# Reading the interface of a minibinder for a BlaI/MecI/CopY regulator

A phenylalanine stands out from one helix of the target, with leucines, tyrosines and charged residues around it. The target is a BlaI/MecI/CopY family transcriptional regulator from Anaerobutyricum, possibly a single domain of it, and its designed partner is a 63-residue minibinder.

Target sequence: MTKTEMQVMEFFWETGKSYTFAELQKYFTEKKGWKKQTLNTYLRNLHMKEFIKKDFIHRKTVYTAISKKEYERKKAEDFLQKNYKGKLHNFLVALTGKSIVTKDDEKELLRYLEEEKDGKL

Starting binder: MPEWVKEFSRLLFNNISDPEFPARGRRVLRKAKREGLTPAQQRGVDQAEKPLDKHEREAAAEQ

Predicted structure:
Amino acid sequence: MTKTEMQVMEFFWETGKSYTFAELQKYFTEKKGWKKQTLNTYLRNLHMKEFIKKDFIHRKTVYTAISKKEYERKKAEDFLQKNYKGKLHNFLVALTGKSIVTKDDEKELLRYLEEEKDGKL
Amino acid sequence: MPEWVKEFSRLLFNNISDPEFPARGRRVLRKAKREGLTPAQQRGVDQAEKPLDKHEREAAAEQ
Repeated sequence: MTKTEMQVMEFFWETGKSYTFAELQKYFTEKKGWKKQTLNTYLRNLHMKEFIKKDFIHRKTVYTAISKKEYERKKAEDFLQKNYKGKLHNFLVALTGKSIVTKDDEKELLRYLEEEKDGKL
Repeated sequence: MPEWVKEFSRLLFNNISDPEFPARGRRVLRKAKREGLTPAQQRGVDQAEKPLDKHEREAAAEQ
């Protein structure tokens, strides 16, 4: 994701709302000086990357971003794909030094990660 | 499960897009090395450093 595409995602995450194209255009023109074609390119790229969703409501296209948590998860999965063949098992084997990591071990880690997200210090 | 494994996993799964993630990840690995690892765990830690370096280079190159 480019730095500029990240600015679009950050706007969605800060506001927590869905927007029409016209609403997004108004914001980004007023705050960032972006041209219409610039915004349309970023929205198309983000949609192709599955970082935003399009819905068609009352004859308007409405854009919604995936959550910050979901974005982080997708990036972590990409890290596993690049370095551990996409498998949490391989990651845990590498870090723990165990010959076999069970699905129960994986579930325990996932519970720990979920608890930490909820408990934010 | 070792505490450092949980800590490194938390950084990876919750903070991977943080600009400080590679540095924080290395700190966790250095702490783990100081606290003592089995030879197998030491090899795993050493192999984790390469992906952190690659991730940092790729993040710096994004535009």

That phenylalanine is the target's F79. In the starting design, the binder's first helix lies along the target's F79, F91, L95 and their neighbors, the following loop reaches the target's E72, and the binder's third helix passes F79, K82 and N83.

All structures and binding effects described here are computed, and none has been measured. Each variant carries one or more mutations in the binder and is compared with the reference, the best design up to that point.

## 1. What does D18E do in the loop after the first helix?

D18E is predicted to leave binding about the same. Neither aspartate nor the longer glutamate holds a steady contact with the target. The binder's Q47 gains a backbone hydrogen bond with the target's Y84, to no evident benefit, and the starting design remains the reference.

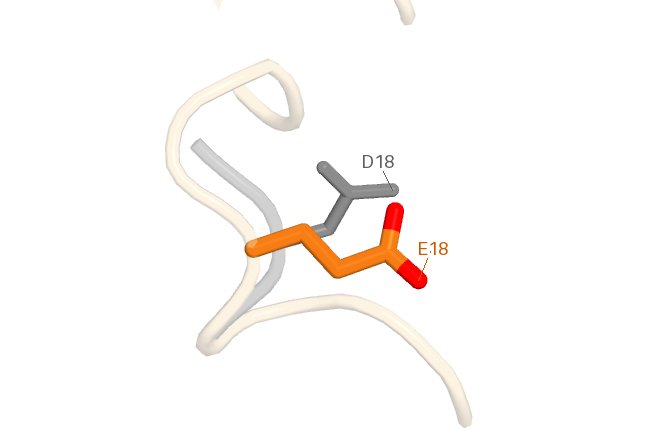
D18E has no target residue near enough to draw; close-ups show the old side chain in gray, the new one in orange and target residues in blue. These views use one predicted model apiece and draw its polar contacts as dashes; some don't hold up in repeat predictions, and the text doesn't count them.

## 2. How does E58Q fare in the third helix?

The variant ranks level with the reference and is not kept. The binder's E58 forms a salt bridge with the target's K82, while neutral glutamine only grazes that lysine. The charge pair seems to add little, perhaps because water competes for both partners.

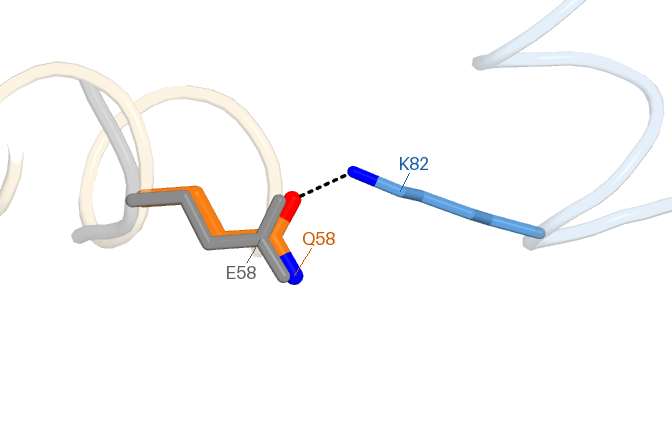
E58Q beside the target's K82.

## 3. What happens with F13V/Q41A?

Together these mutations are predicted to weaken binding, so neither is adopted. In the first helix, F13 reaches the target's A76, L80, L88 and L113, but valine retains only L113. In the third helix, Q41 brushes the target's L95, T96 and G97, and alanine has no steady contact. The binder's H55 also leaves the target's F79. Losing the ring is a plausible cause, though this variant cannot separate the two mutations.

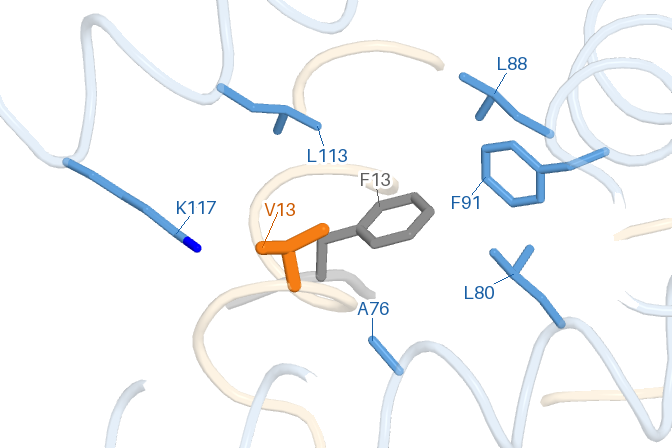
F13V with the target's A76, L80, L88, F91, L113 and K117.

## 4. What is the effect of V5E in the first helix?

By the model, V5E is far less likely to bind, and it is discarded. V5 rests against the target's L95 and T96, whereas the glutamate variant cannot be placed reliably on the target. Pressing a carboxylate against a leucine would strip away its water without supplying a partner, which may explain the result.

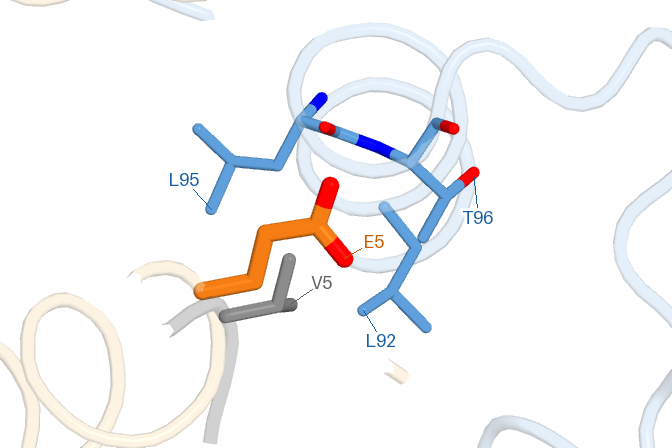
V5E near the target's L92, L95 and T96.

## 5. How does F13L compare with the reference?

F13L ranks worse and is set aside. Like valine, leucine keeps the target's L113 but gives up A76, L80 and L88. Elsewhere, the binder's R10 gains the target's L113, and its M1 loses L109. With position 13 changed alone, the inference is firmer: this hydrophobic hollow seems to need the reach and broad face of a ring.

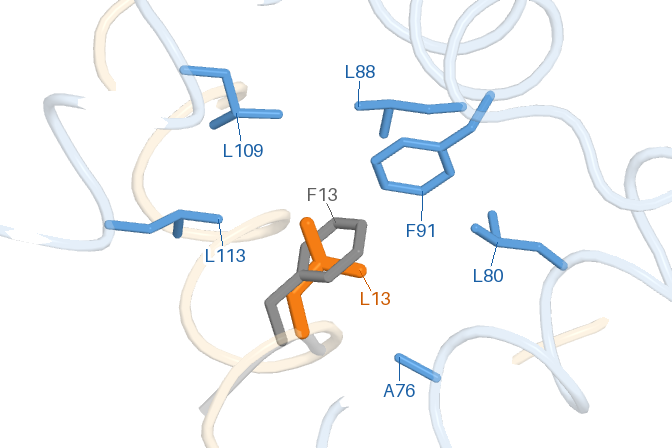
F13L among the target's A76, L80, L88, F91, L109 and L113.

## 6. What does A48L do in the third helix?

A48L is predicted to strengthen binding, and the variant becomes the reference. Alanine only skims the target's Y84, while leucine extends to F79, Y84 and L95. It probably covers nonpolar surface that a methyl group leaves open. The binder's F13 also gains the target's R73, although F8 loses L95 and H55 loses F79.

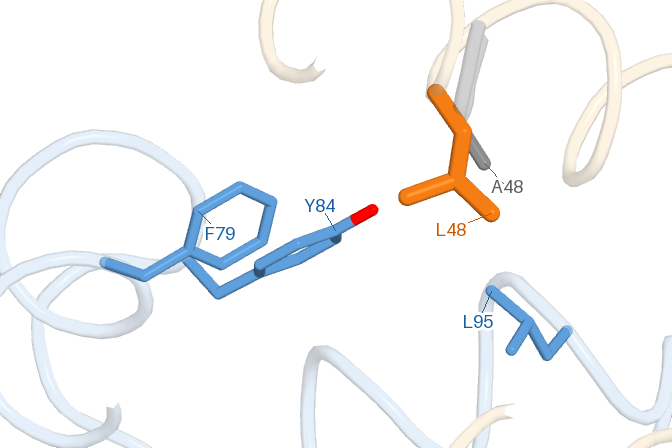
A48L with the target's F79, Y84 and L95.

## 7. What comes of N15S in the loop?

Predicted binding is essentially unchanged, and the reference stands. Asparagine and serine are both small and polar, and each makes only glancing contact with the target's E72. The binder's L48 slips away from the target's Y84 without apparent cost.

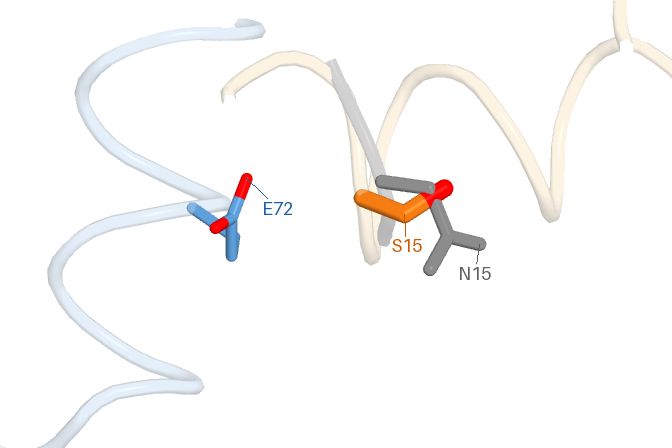
N15S beside the target's E72.

## 8. How does W4R fare in the first helix?

W4R is computed to be highly unfavorable and is dropped. The indole of W4 lies against the target's L95, and with arginine the model finds no dependable arrangement of the complex. A flexible, charged side chain is probably a poor cover for that leucine. The ring may also help hold the binder's own fold together.

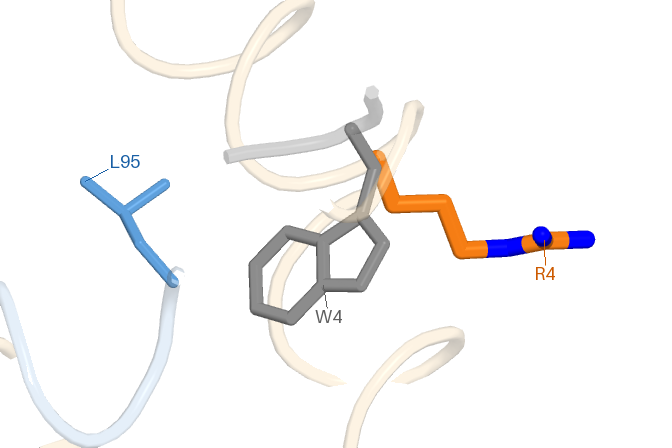
W4R next to the target's L95.

## 9. What happens with L48R?

The variant is predicted to bind far more weakly, so leucine stays. L48 sits among the target's F79, Y84 and L95, but the arginine variant has no trustworthy bound structure. Since both alanine and leucine are accommodated, the likely problem is a long, charged side chain in a largely nonpolar space.

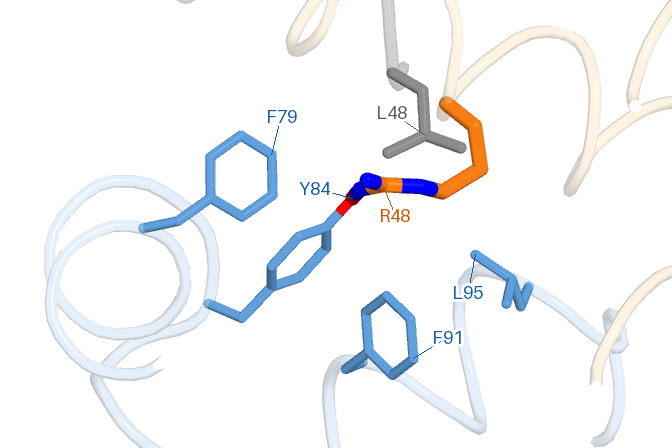
L48R with the target's F79, Y84, F91 and L95.

## 10. What is the effect of L12S in the first helix?

L12S ranks far worse and is not carried forward. L12 touches the rings of the target's F79 and F91, and with serine the binder's position becomes uncertain. A short hydroxyl side chain would presumably leave a gap beside these rings, which offer it no good hydrogen bond.

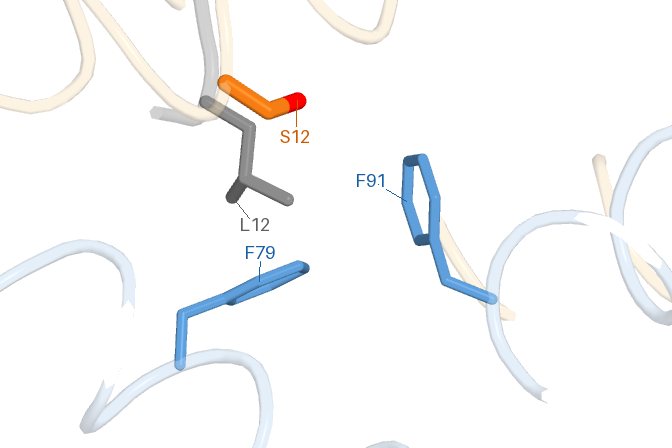
L12S near the target's F79 and F91.

## 11. What does I16T do in the loop?

I16T is much less likely to bind, by the model, and the reference keeps isoleucine. I16 makes a backbone hydrogen bond with the target's E72 and nestles against K75, A76 and F79. The threonine variant yields no reliable complex. Threonine has the same branching but is shorter and polar, which suggests that this loop needs nonpolar bulk as well as its backbone bond.

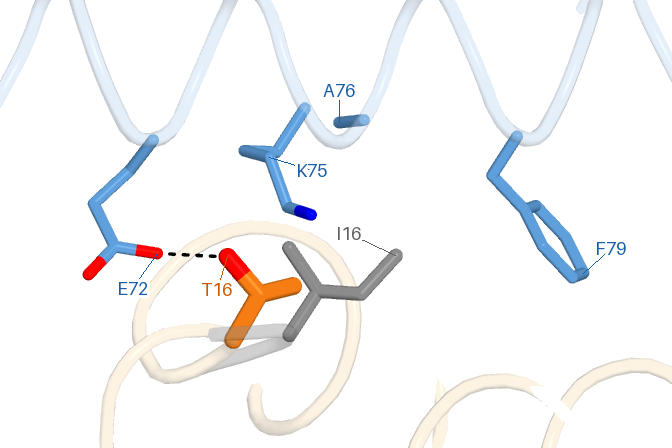
I16T with the target's E72, K75, A76 and F79.

## 12. How does F8V fare in the first helix?

F8V is predicted to weaken binding and is left behind. F8 meets the target's F91, whereas valine loses it and only brushes L95. Other contacts go too: the binder's F13 with the target's R73, I16 with A76, and a hydrogen bond from Q41 to the backbone of T96. The ring may therefore help seat the binder as a whole.

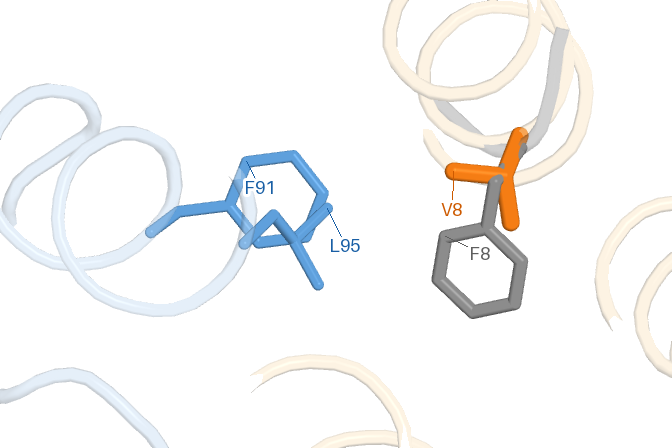
F8V beside the target's F91 and L95.

## 13. What comes of L12T/E62S?

This pair is computed to be strongly unfavorable, and neither mutation is kept. Threonine at 12 holds the target's F79 but loses F91, while the binder's F13 gains F91 and loses R73. At the end of the third helix, E62 grazes the target's M1 and K3, and serine grazes only K3. The L12S result makes the small polar residue at 12 the likelier cause, but E62S may contribute.

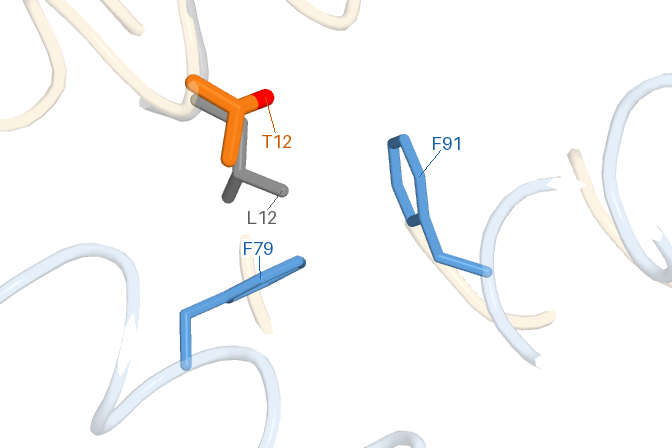
L12T with the target's F79 and F91.

## 14. How does L12V compare with the reference?

L12V is predicted to bind more weakly, so the reference is unchanged. Valine keeps the target's F79 and loses F91. The binder's F13 picks up F91 and its R10 forms a salt bridge with the target's E116, while L48 loses Y84. The setback is smaller than with serine, suggesting that both size and nonpolar character matter at 12.

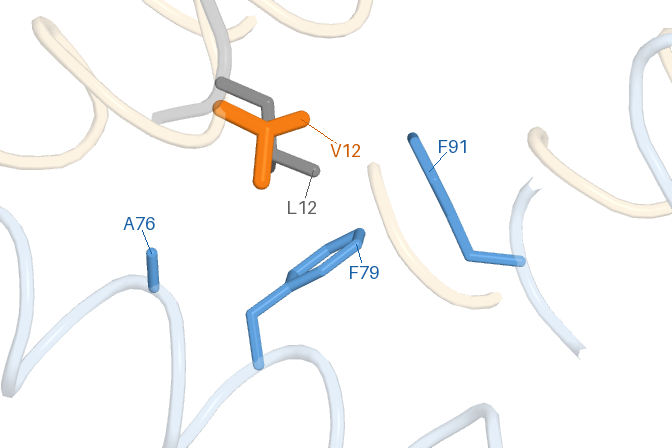
L12V near the target's A76, F79 and F91.

## 15. What does Q41S do in the third helix?

Q41S is computed to be roughly neutral and is not adopted. In the current reference, Q41 leans on the target's T96 and hydrogen-bonds to its backbone, whereas serine just skims L95. The binder's Q47 gains the target's A94, and L48 loses Y84. The hydrogen bond appears dispensable, or else the new contact offsets its loss.

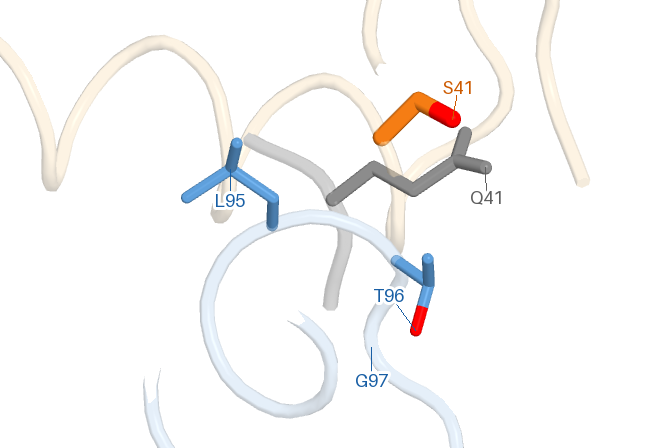
Q41S with the target's L95, T96 and G97.

## 16. What happens with E3S/R10I in the first helix?

The variant ranks worse, and both mutations are dropped. E3 lightly touches the target's Y112, and serine has no lasting contact. Isoleucine at 10 trades arginine's contacts with the target's Y112 and K117 for L113 and E116. The binder's M1 also loses the target's D105. These shifts offer no clear explanation, and neither mutation can be singled out.

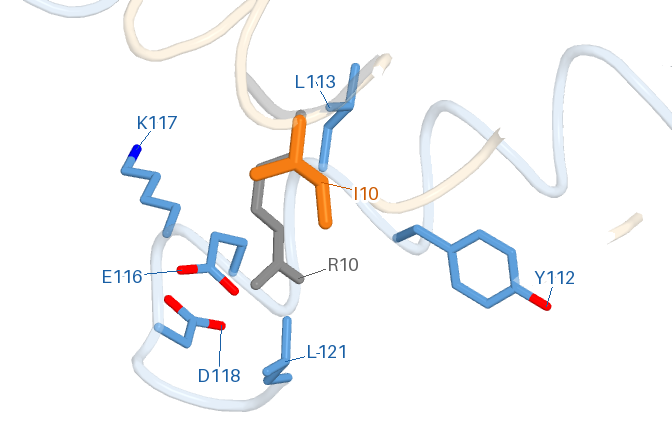
R10I with the target's Y112, L113, E116, K117, D118 and L121.

## 17. What is the effect of P51N in the third helix?

P51N is predicted to bind more tightly, making this variant the new reference. Asparagine preserves proline's contacts with the target's F79 and N83 and adds a hydrogen bond to Y84. The binder's H55 returns to F79, while L48 loses Y84. The gain may come from the new bond, from removing a proline that interrupts the helix's backbone hydrogen bonding, or from both.

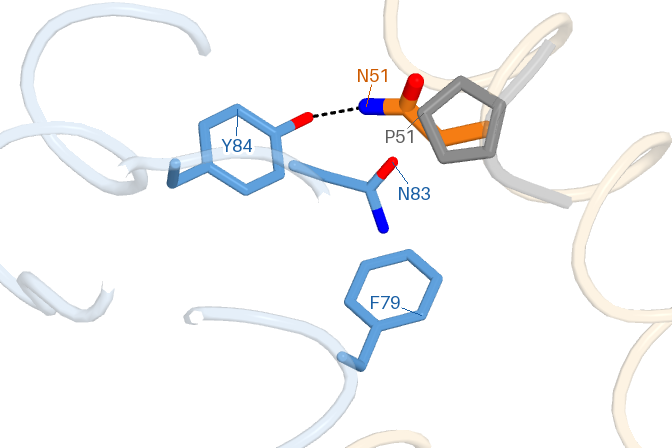
P51N beside the target's F79, N83 and Y84.

## 18. How does R10V fare?

R10V ranks about the same, so arginine stays. R10 lies against the target's Y112, and valine touches Y112, L113 and E116. The binder's I16 adds contact with the target's E72, and its D18 no longer sits close to that like charge. None of this brings a predicted gain, but position 10 apparently does not need a positive charge.

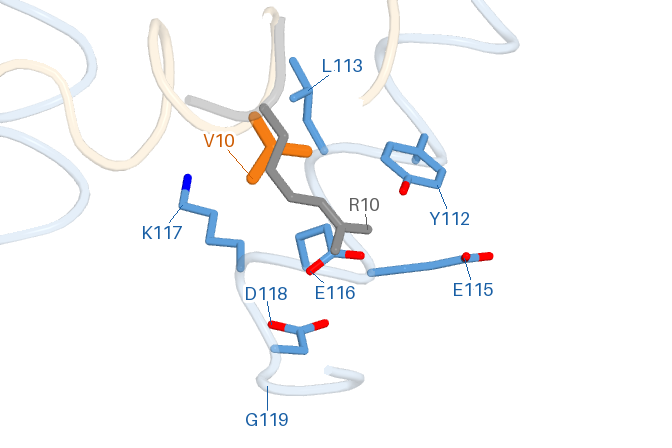
R10V with the target's Y112, L113, E115, E116, K117, D118 and G119.

## 19. What comes of L12F/N15S?

The pair is predicted to strengthen binding, and both mutations enter the reference. Phenylalanine at 12 keeps leucine's contacts with the target's F79 and F91 and extends to A76 and L80. Serine at 15, like asparagine, only grazes the target's E72. The binder's F13 also gains F91, and its L52 gains F79. Because N15S alone was neutral in an earlier reference, L12F is the probable source of the gain, presumably by filling the hydrophobic space more completely.

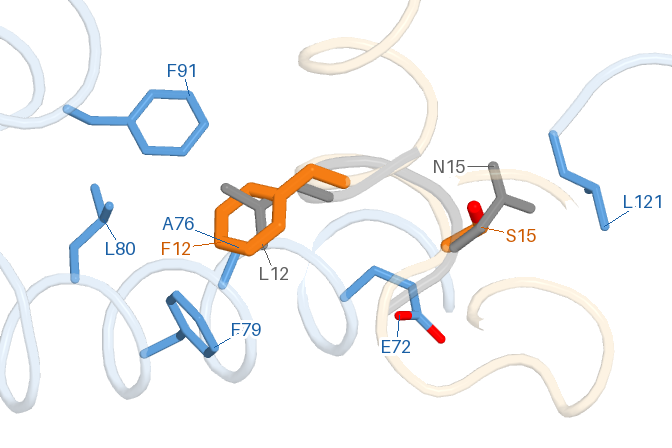
L12F/N15S with the target's E72, A76, F79, L80, F91 and L121.

## Which design ranks best overall?

The best design combines L12F/N15S/A48L/P51N. It ranks far better than the starting binder, and the model is confident in its interface.

Its sequence: MPEWVKEFSRLFFNSISDPEFPARGRRVLRKAKREGLTPAQQRGVDQLEKNLDKHEREAAAEQ

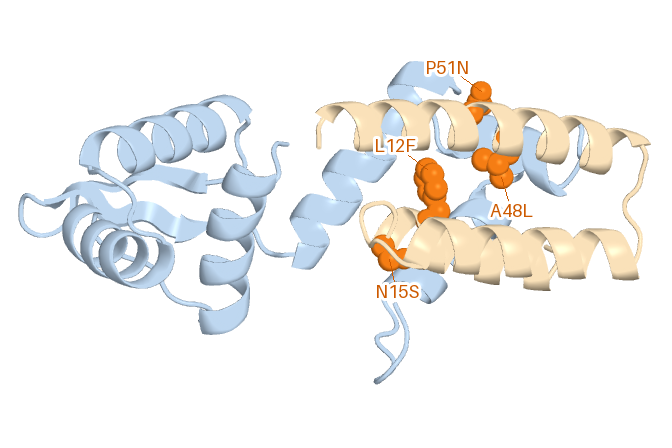
The whole final complex, with the target in pale blue, the binder in pale orange and the side chains that differ from the start as orange spheres.

## What does this target want from a binder?

The predictions favor generous nonpolar coverage of the target's A76, F79, L80, L88, F91 and L95. The binder's first helix supplies much of it, with phenylalanines at 8, 12 and 13, and with W4 and V5 against the target's L95. In the loop, the favored residue at 16 is isoleucine, bulky and nonpolar beside the target's F79.

In the third helix, the predictions favor leucine at 48, touching the target's F79 and L95, and asparagine at 51, able to hydrogen-bond to Y84. The binder's positions 10, 15, 18, 41 and 58 look more permissive, as each accepts a substitution with little predicted effect, even when a salt bridge or hydrogen bond is lost.

The changes to avoid, by the model, are a charge at binder position 4, 5 or 48, a small polar side chain at 12 or 16, and a smaller side chain at 8, 12 or 13, even a hydrophobic one.